# Tuning a minibinder against a bacterial DUF427 protein

The starting design is a 66-residue minibinder of strands, helices and loops, set against a largely loop-built surface of a bacterial DUF427 domain-containing protein.

Starting design: ERYYIFLISKDGKVHIPDEDMVISAETATPEDVASLKEQAQKLNDEYPAEGEFHVMTEDEARRAAQ

Target: MLNFPQFSSKPQPIPPQPGQESVWDYPRPAIWQPTDQLIQVICNGVTLAETHQGKRVLETSHPPTYYIPPEDVQPEYLEATAHQTRCEWKGRCRYFNVTVGDRSLPQVAWQYIDPTPPFADLLNHFAFYAGPMDACYVGGERVTPQDGQFYGGWITASVVGPFKGGPGTMGW

Structure prediction before any mutation:
């Protein structure tokens, strides 16, 4: 009899201090929750996005991914590509290039264009990979990008890992 | 039935590395499946030491685990 494939392994979580949260306490499958912290995305000296009305997606092992309402993103800097992906749990998203002056960044943002019912409130919201940007901020704190080209989590001091994304973490 | 990206690790064990990389076989278009395969290839390029990433159904993964 074949065993059912393993879904994940778990490293030793870092115990959170007061005011911190452990990504290992986040649920799987993911949920979202609103945040009123100031979210900012800066590229080549330009604020591409700025909002107090963001939403963050929480999933076990991942730092939060921040989603920005479309009205708080500067559309002249974003160009939709033909690339789309579909996730059974969150829905269909499309990917964007960012161009600011002479800086051109391929497929560094995505937008849910057909979210599933649990994620309906993320419709048309944008998320950004922090690594390619000059900086991304949450509540005035410059974030550290999650490791791995595929993952878009933003690390702040308020969250503790260990975080999925680096070598040897694909079973987390 | 669903398509997942499975990791076949170097010791031959089969894992699901990310529960978000899954699509329904009943509603997936050929383009959806192609995008999932492209994602698997990007994972293979980035994490070559972990094993091999493949797009499979659950039944295919069970057979691969033998």
């Amino acid at each position: 009899m074949l065993n059912f494939p393993q879904f994940s392994s778990k490293p030793q979580p870092i115990p959170p201090q007061p005011g911190q949260e452990s990504v290992w306490d986040y649920p799987r499958p993911a949920i979202w929750q609103p945040t009123d912290q100031l979210i900012q995305v800066i590229c080549n000296g330009v604020t591409l996005a700025e909002t107090h009305q963001g939403k963050r997606v929480l999933e076990t092992s991942h730092p939060p991914t921040y989603y920005i309402p479309p009205e708080d993103v500067q559309p002249e800097y974003l160009e939709a590509t033909a690339h789309q992906t579909r996730c059974e749990w969150k829905g269909r998203c499309r990917y964007f290039n960012v161009t600011v002056g002479d800086r051109s960044l391929p497929q560094v943002a995505w937008q849910y264009i057909d979210p599933t019912p649990p994620f309906a409130d993320l419709l048309n919201h944008f998320a950004f990979y922090a690594g390619p940007m000059d900086a991304c901020y949450v509540g005035g704190e410059r974030v550290t990008p999650q490791d791995g080209q595929f993952y878009g989590g933003w690390i702040t001091a308020s969250v503790v890992g260990p975080f999925k994304g680096g070598p040897g973490t694909m079973g987390w | 039935e669903r398509y997942y990206i499975f990791l076949i690790s170097k010791d031959g064990k089969v894992h699901i590395p990310d529960e978000d990389m899954v699509i329904s076989a009943e509603t997936a278009t050929p383009e959806d499946v192609a995008s999932l395969k492209e994602q698997a290839q990007k994972l293979n390029d980035e994490y070559p030491a972990e094993g091999e990433f493949h797009v499979m159904t659950e039944d295919e993964a069970r057979r691969a685990a033998q």

All structures and binding effects here are computed, not measured.

The binder's central loop runs along the target, with V22 pairing backbone to backbone with target E88. On the first helix, binder D32 forms salt bridges with target R86 and R92. In the loop after that helix, binder Y47 and E50 lie against target M170 and hydrogen bond to the glycine-rich backbone nearby.

Each step makes one or two replacements in the running best, which is initially the starting design.

## The edges of the interface

The first step is E50V, at a loop glutamate that hydrogen bonds to the backbone of target G168 and T169 and rests against G168 and M170. Predicted binding is reduced. The variant cannot be placed reliably on the target, but valine's side chain makes no hydrogen bonds, so a lost anchor is a plausible cause.

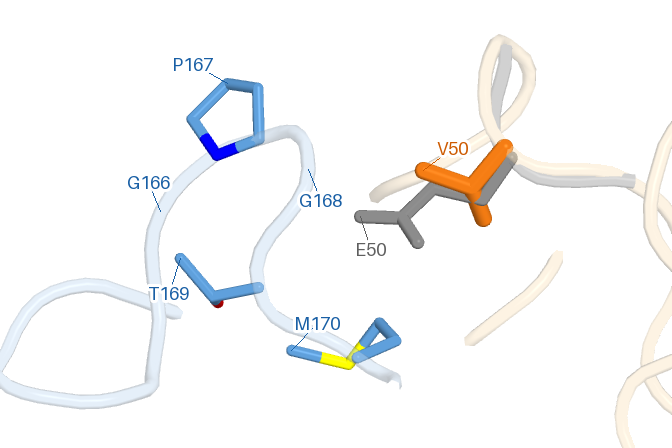
E50V laid onto the earlier pose near target G168, T169 and M170, with the old side chain gray, the new one orange and target residues blue. Each close-up shows one of several predicted models, with close polar atoms joined by dashes; the text follows the consensus of the predictions, so the two can differ.

H15Y replaces a second-strand histidine that only grazes target Q6. Predicted binding is essentially unchanged, and the starting design stays. The tyrosine lies against target P5 and Q6, an added contact that seems to be worth little.

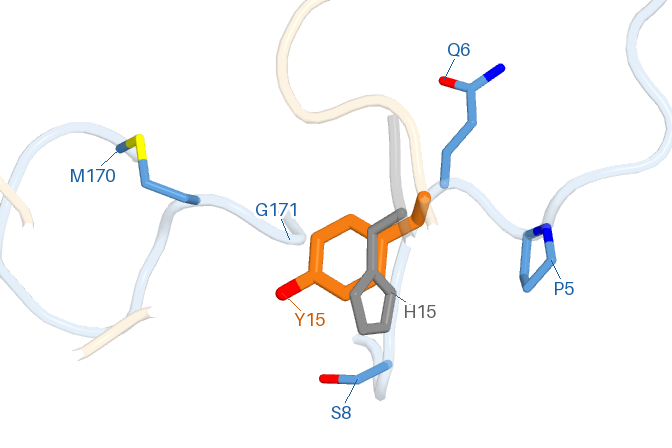
H15Y beside target P5, Q6 and S8.

## The first helix and the central loop

S35G/E46A alters the first helix, where S35 hydrogen bonds to the backbone of target Q84, and E46 touches target G148 and Q149 and bonds to the latter's backbone. The pair is far superior by the score and becomes the running best.

Both new residues merely brush the target. Binder E38 gains a hydrogen bond to target H83, while binder D20 trades target C87 and K90 for W89. Smaller side chains may let the helix settle more favorably, though neither replacement can be credited alone.

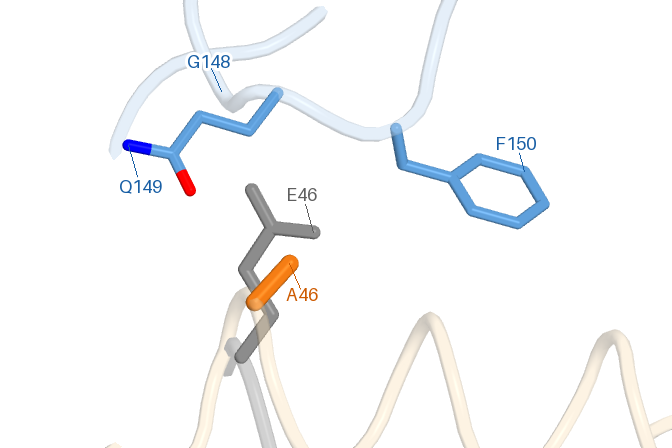
E46A beside target G148, Q149 and F150.

V22N/D32E changes the loop valine paired with target E88 and the helix aspartate that bridges to target R86 and R92. It is predicted to weaken binding greatly, and no dependable pose emerges. Asparagine may disturb the backbone pairing, or the longer glutamate may fit the arginines poorly.

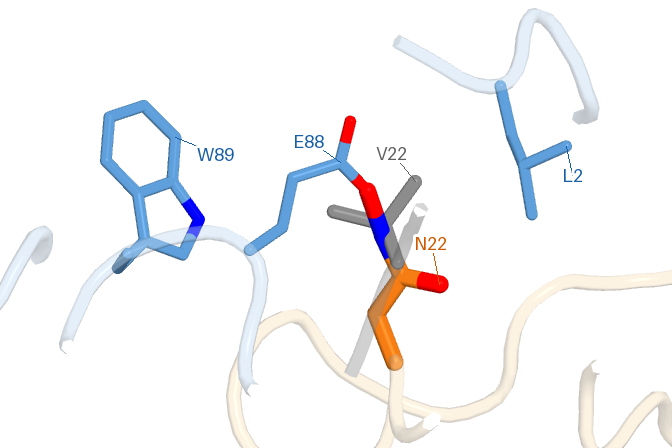
V22N with target L2, E88 and W89.

Near the binder's N-terminus, R2Y replaces an arginine that forms a salt bridge with target E88. Predicted binding stays about level, so R2 is retained. Tyrosine still leans on that glutamate, suggesting that the charge pair is dispensable.

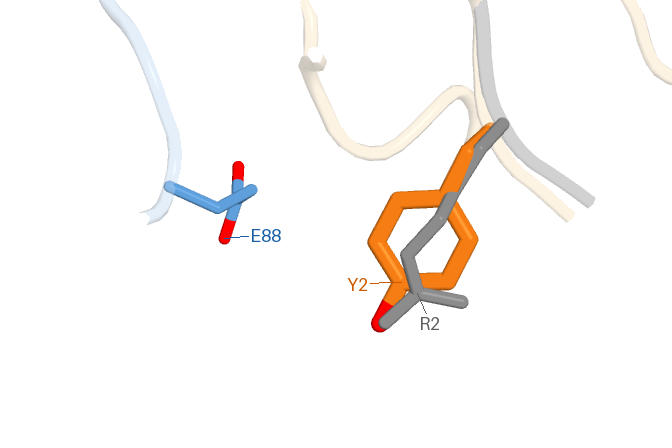
R2Y next to target E88.

A34Q lengthens a first-helix residue with no consistent target contact. The variant is about equal by the score and is set aside. Glutamine finds no lasting partner either, which probably explains the indifference.

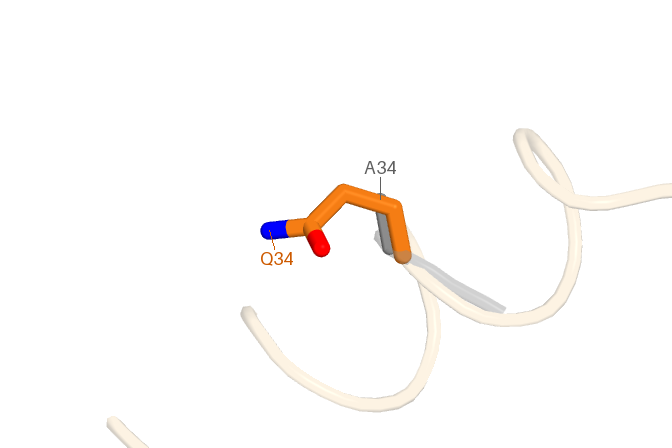
A34Q, with no target residue close enough to draw.

## Aromatic contacts and the helix face

In M21F/Y47H, the methionine starts against target F150, while the tyrosine touches target G148, G165 and M170 and hydrogen bonds to the G165 backbone. Predicted binding is reduced. The phenylalanine sits on target T85, and the histidine on target Q149 and F150. Histidine may be too short to keep tyrosine's hydrogen bond, although either replacement could be responsible.

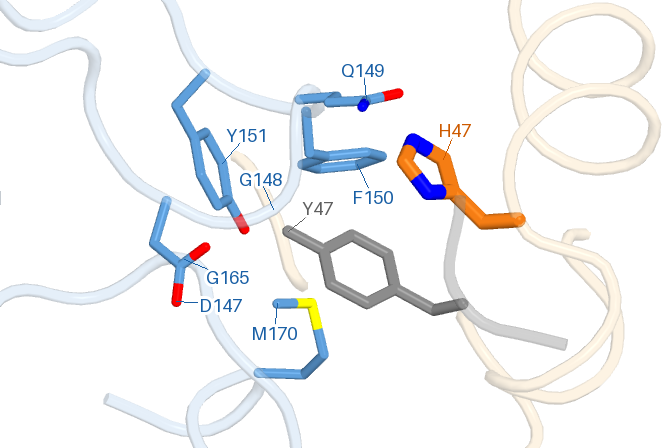
Y47H among target G148, Q149, F150, G165 and M170.

F6L replaces a first-strand ring that rests on target F4. The result is inferior by the score. Leucine still reaches target F4, but an aromatic partner may suit it better. Binder Q39 also loses its hold on target H83.

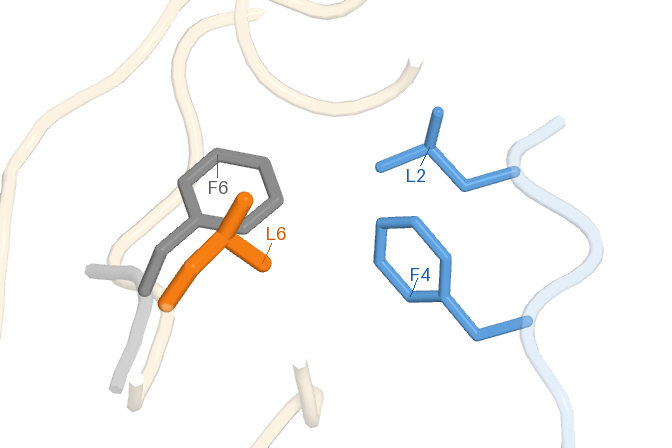
F6L beside target L2 and F4.

E38D shortens the helix glutamate that hydrogen bonds to target H83 and Q107. This is predicted to weaken binding. Aspartate still touches target H83 but makes neither bond, and binder Q39 loses that histidine too. Since the charge is the same, reach is the likely issue.

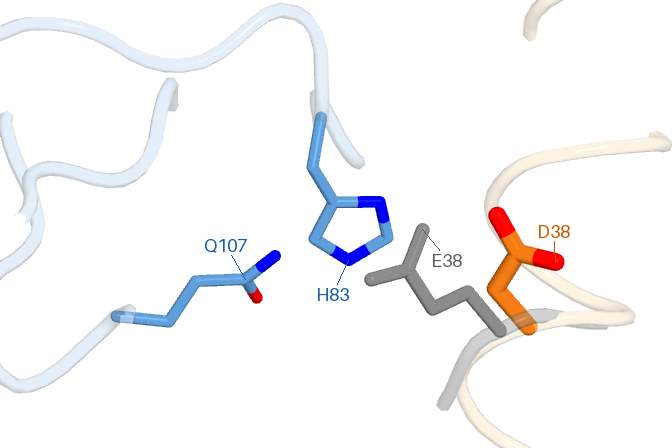
E38D with target H83 and Q107.

A28D puts an acid at a loop position that skims target R86. Predicted binding is reduced. The aspartate finds no steady partner, and contacts shift elsewhere: binder I16 pairs with the backbone of target P5 and F7, while binder P17 loses its bond to target K164. The charge may encourage a less favorable seating.

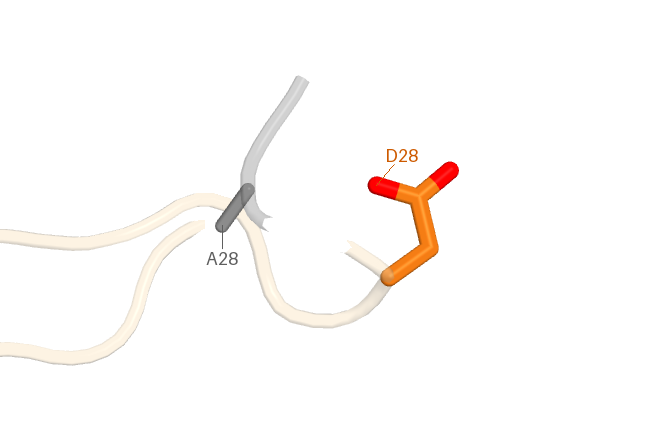
A28D, with the old binder laid onto the new pose and no target residue near enough to draw.

H15Y/Y47A changes the histidine, now against target F7, and the tyrosine lodged among target G148, G165 and M170. The variant is far inferior by the score. The new tyrosine touches target P5, Q6 and F7, but the alanine holds nothing. H15Y alone is neutral on the starting design, so losing the ring and hydroxyl of Y47 is the likelier cause.

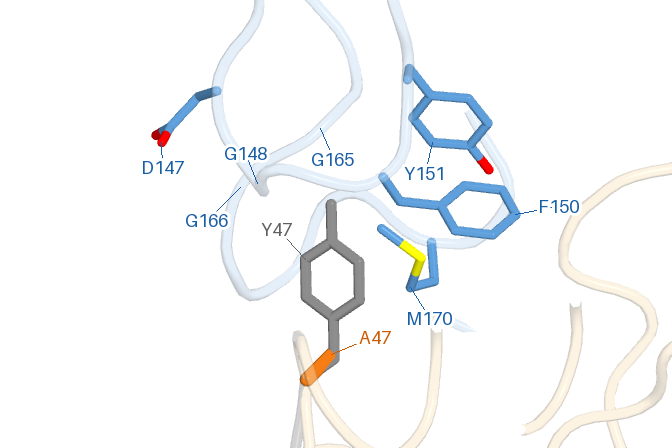
Y47A among target G148, Y151, G165 and M170.

Q39V replaces a helix glutamine that hydrogen bonds to target H83 and also touches T85 and F150. Predicted binding is sharply reduced. Valine keeps only target F150, and binder E38 loses its bond to target Q107. A short, branched, nonpolar side chain apparently cannot span this site.

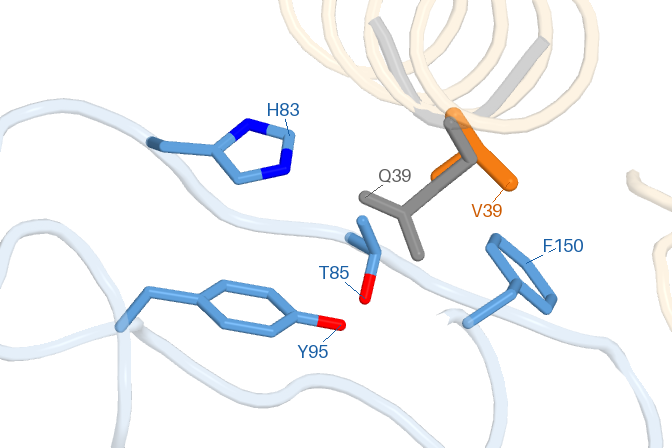
Q39V with target H83, T85, Y95 and F150.

E50P revisits the loop glutamate, which here bonds to the backbone of target G168 and lies on M170. It is predicted to weaken binding severely, leaving no trustworthy pose. Proline lacks the hydrogen-bonding side chain and may also force an awkward bend in the loop.

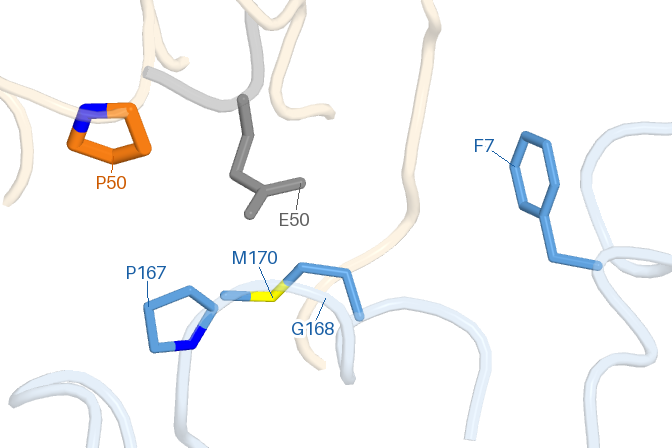
E50P near target P167, G168 and M170.

## Along the first helix and beside target E59

G35L adds bulk where glycine lightly meets target H83, Q84 and T85. The design is far inferior by the score. Leucine makes no stable contact, and binder E38 loses its packing against target H83 and its bond to Q107. This fits the idea that the helix needs a small residue here to approach closely.

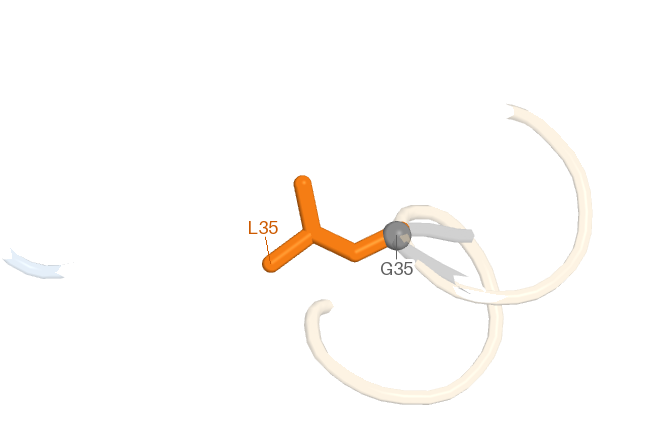
G35L, with the old binder laid onto the new pose and no target residue within drawing range.

One position along, L36M replaces a leucine with no regular target contact. Predicted binding is improved, and M36 joins G35 and A46 in the running best. Methionine has no regular contact either, so the contacts do not explain the gain.

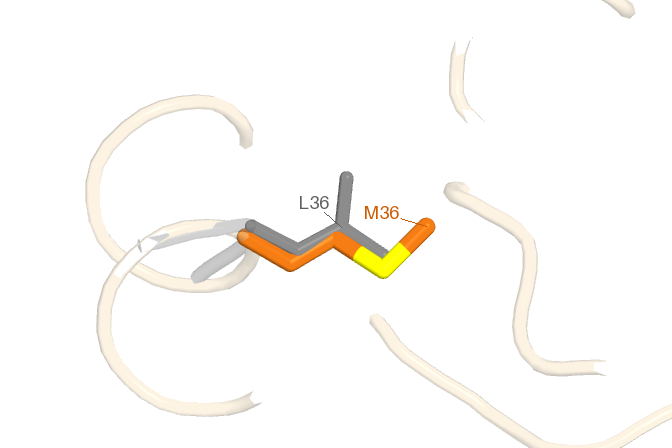
L36M, with no target residue close enough to show.

D20N/E38D alters two acids. In this running best, D20 touches target W89 and bridges to K90 while sitting near the like-charged E59, and binder E38 bonds to target H83 and Q107. Predicted binding is greatly reduced.

Asparagine hydrogen bonds to target E59 but gives up the salt bridge, and the new aspartate keeps target H83 but misses Q107. E38D is unfavorable alone on an earlier design, so the share due to D20N is uncertain, but relieving the repulsion does not rescue the pair.

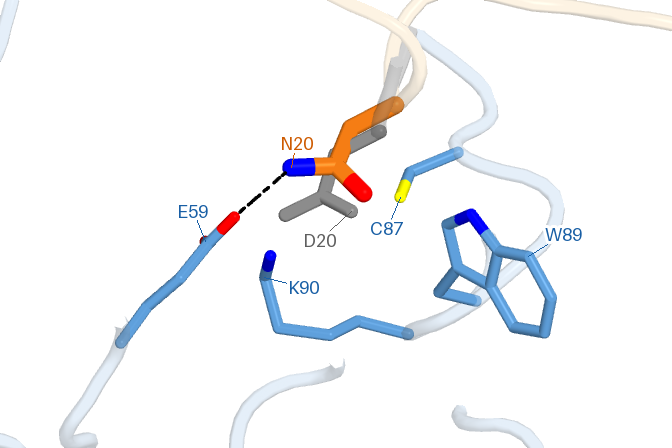
D20N with target E59, C87, W89 and K90.

N44K places a positive charge on the first helix, where asparagine has no persistent target contact. It is superior by the score and is carried forward. Lysine has no persistent contact either, yet binder L7 now meets target M170, binder H15 meets target G171, and the backbone of binder P17 bonds to target Y151. Binder D18 also no longer sits close to target E59. The benefit is probably indirect.

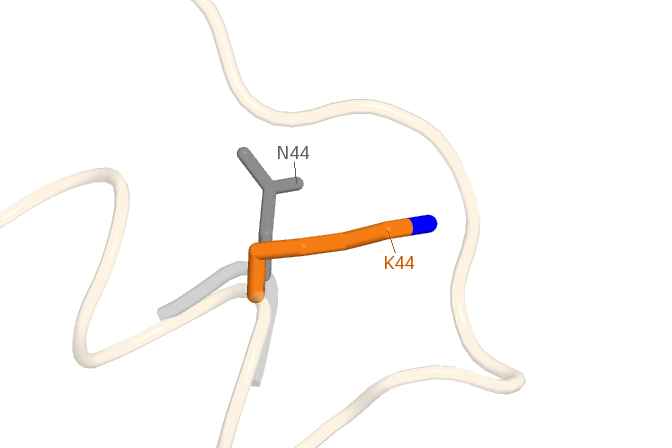
N44K, with no target residue near enough to show.

## Around target M170 and F4

P17V/E50D changes two loop residues that touch target M170. The proline's backbone bonds to target Y151 and K164, and the glutamate bonds to target G168. Together the replacements are predicted to weaken binding. Valine loses the Y151 bond, while aspartate keeps G168 but falls short of M170. Proline's rigidity, glutamate's length or both may matter.

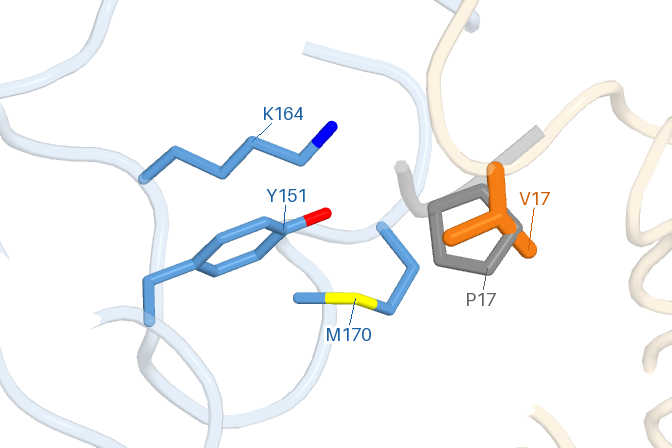
P17V beside target Y151, K164 and M170.

L7Y/E58L replaces a first-strand leucine on target M170 and a second-helix glutamate on target F4. By the score, this pair is far inferior. Tyrosine keeps the M170 contact, but the new leucine only grazes target L2, and the contacts with target G171 and Y151 gained with N44K disappear. Crowding by the ring or lost packing on target F4 could each contribute.

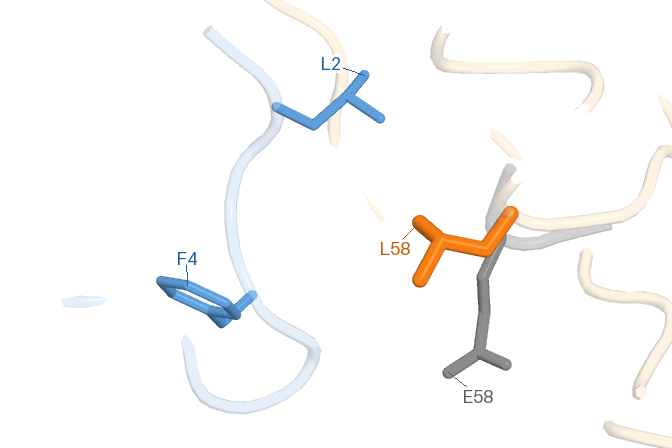
E58L near target L2 and F4.

## The whole interface

The best design overall carries S35G/L36M/N44K/E46A. It is far superior to the start by the score, and its interface is predicted with confidence.

Final design: ERYYIFLISKDGKVHIPDEDMVISAETATPEDVAGMKEQAQKLKDAYPAEGEFHVMTEDEARRAAQ

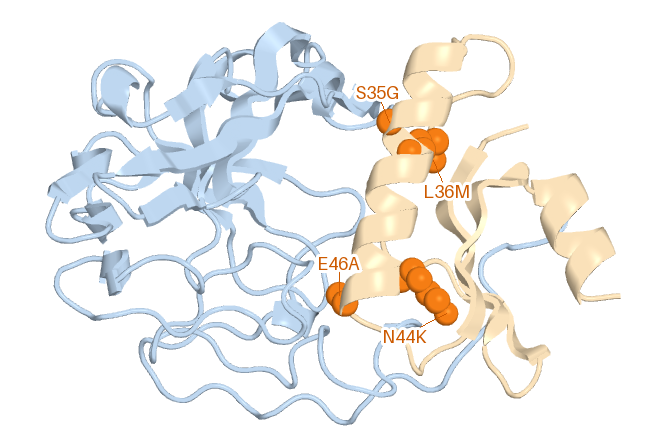
The final complex, with the target pale blue, the binder pale orange and side chains that differ from the start as orange spheres.

The predictions favor a binder that keeps its main anchors and is adjusted around them. In the central loop, binder P17 bonds through its backbone to target Y151 and K164, an acid at 20 pairs with target K90, and binder V22 pairs with the backbone of target E88. Binder D32 holds target R86 and R92. These positions are changed only in pairs, so their individual needs are less certain.

On the first helix, the models prefer long polar side chains at 38 and 39, glutamate and glutamine, to reach target H83 and, for the glutamate, Q107. They favor the small pair of glycine at 35 and alanine at 46, along with methionine at 36 and lysine at 44, away from direct contact. Beyond the helix, tyrosine at 47 and glutamate at 50 appear to suit the target's glycine-rich loop because each combines a hydrogen bond to its backbone with packing on M170. Phenylalanine at 6 is preferred over leucine against target F4.

The changes to avoid, by these predictions, are bulk at binder position 35, aspartate at 28, and replacements that shorten the side chains at 38, 39, 47 and 50 or strip them of their hydrogen bonds.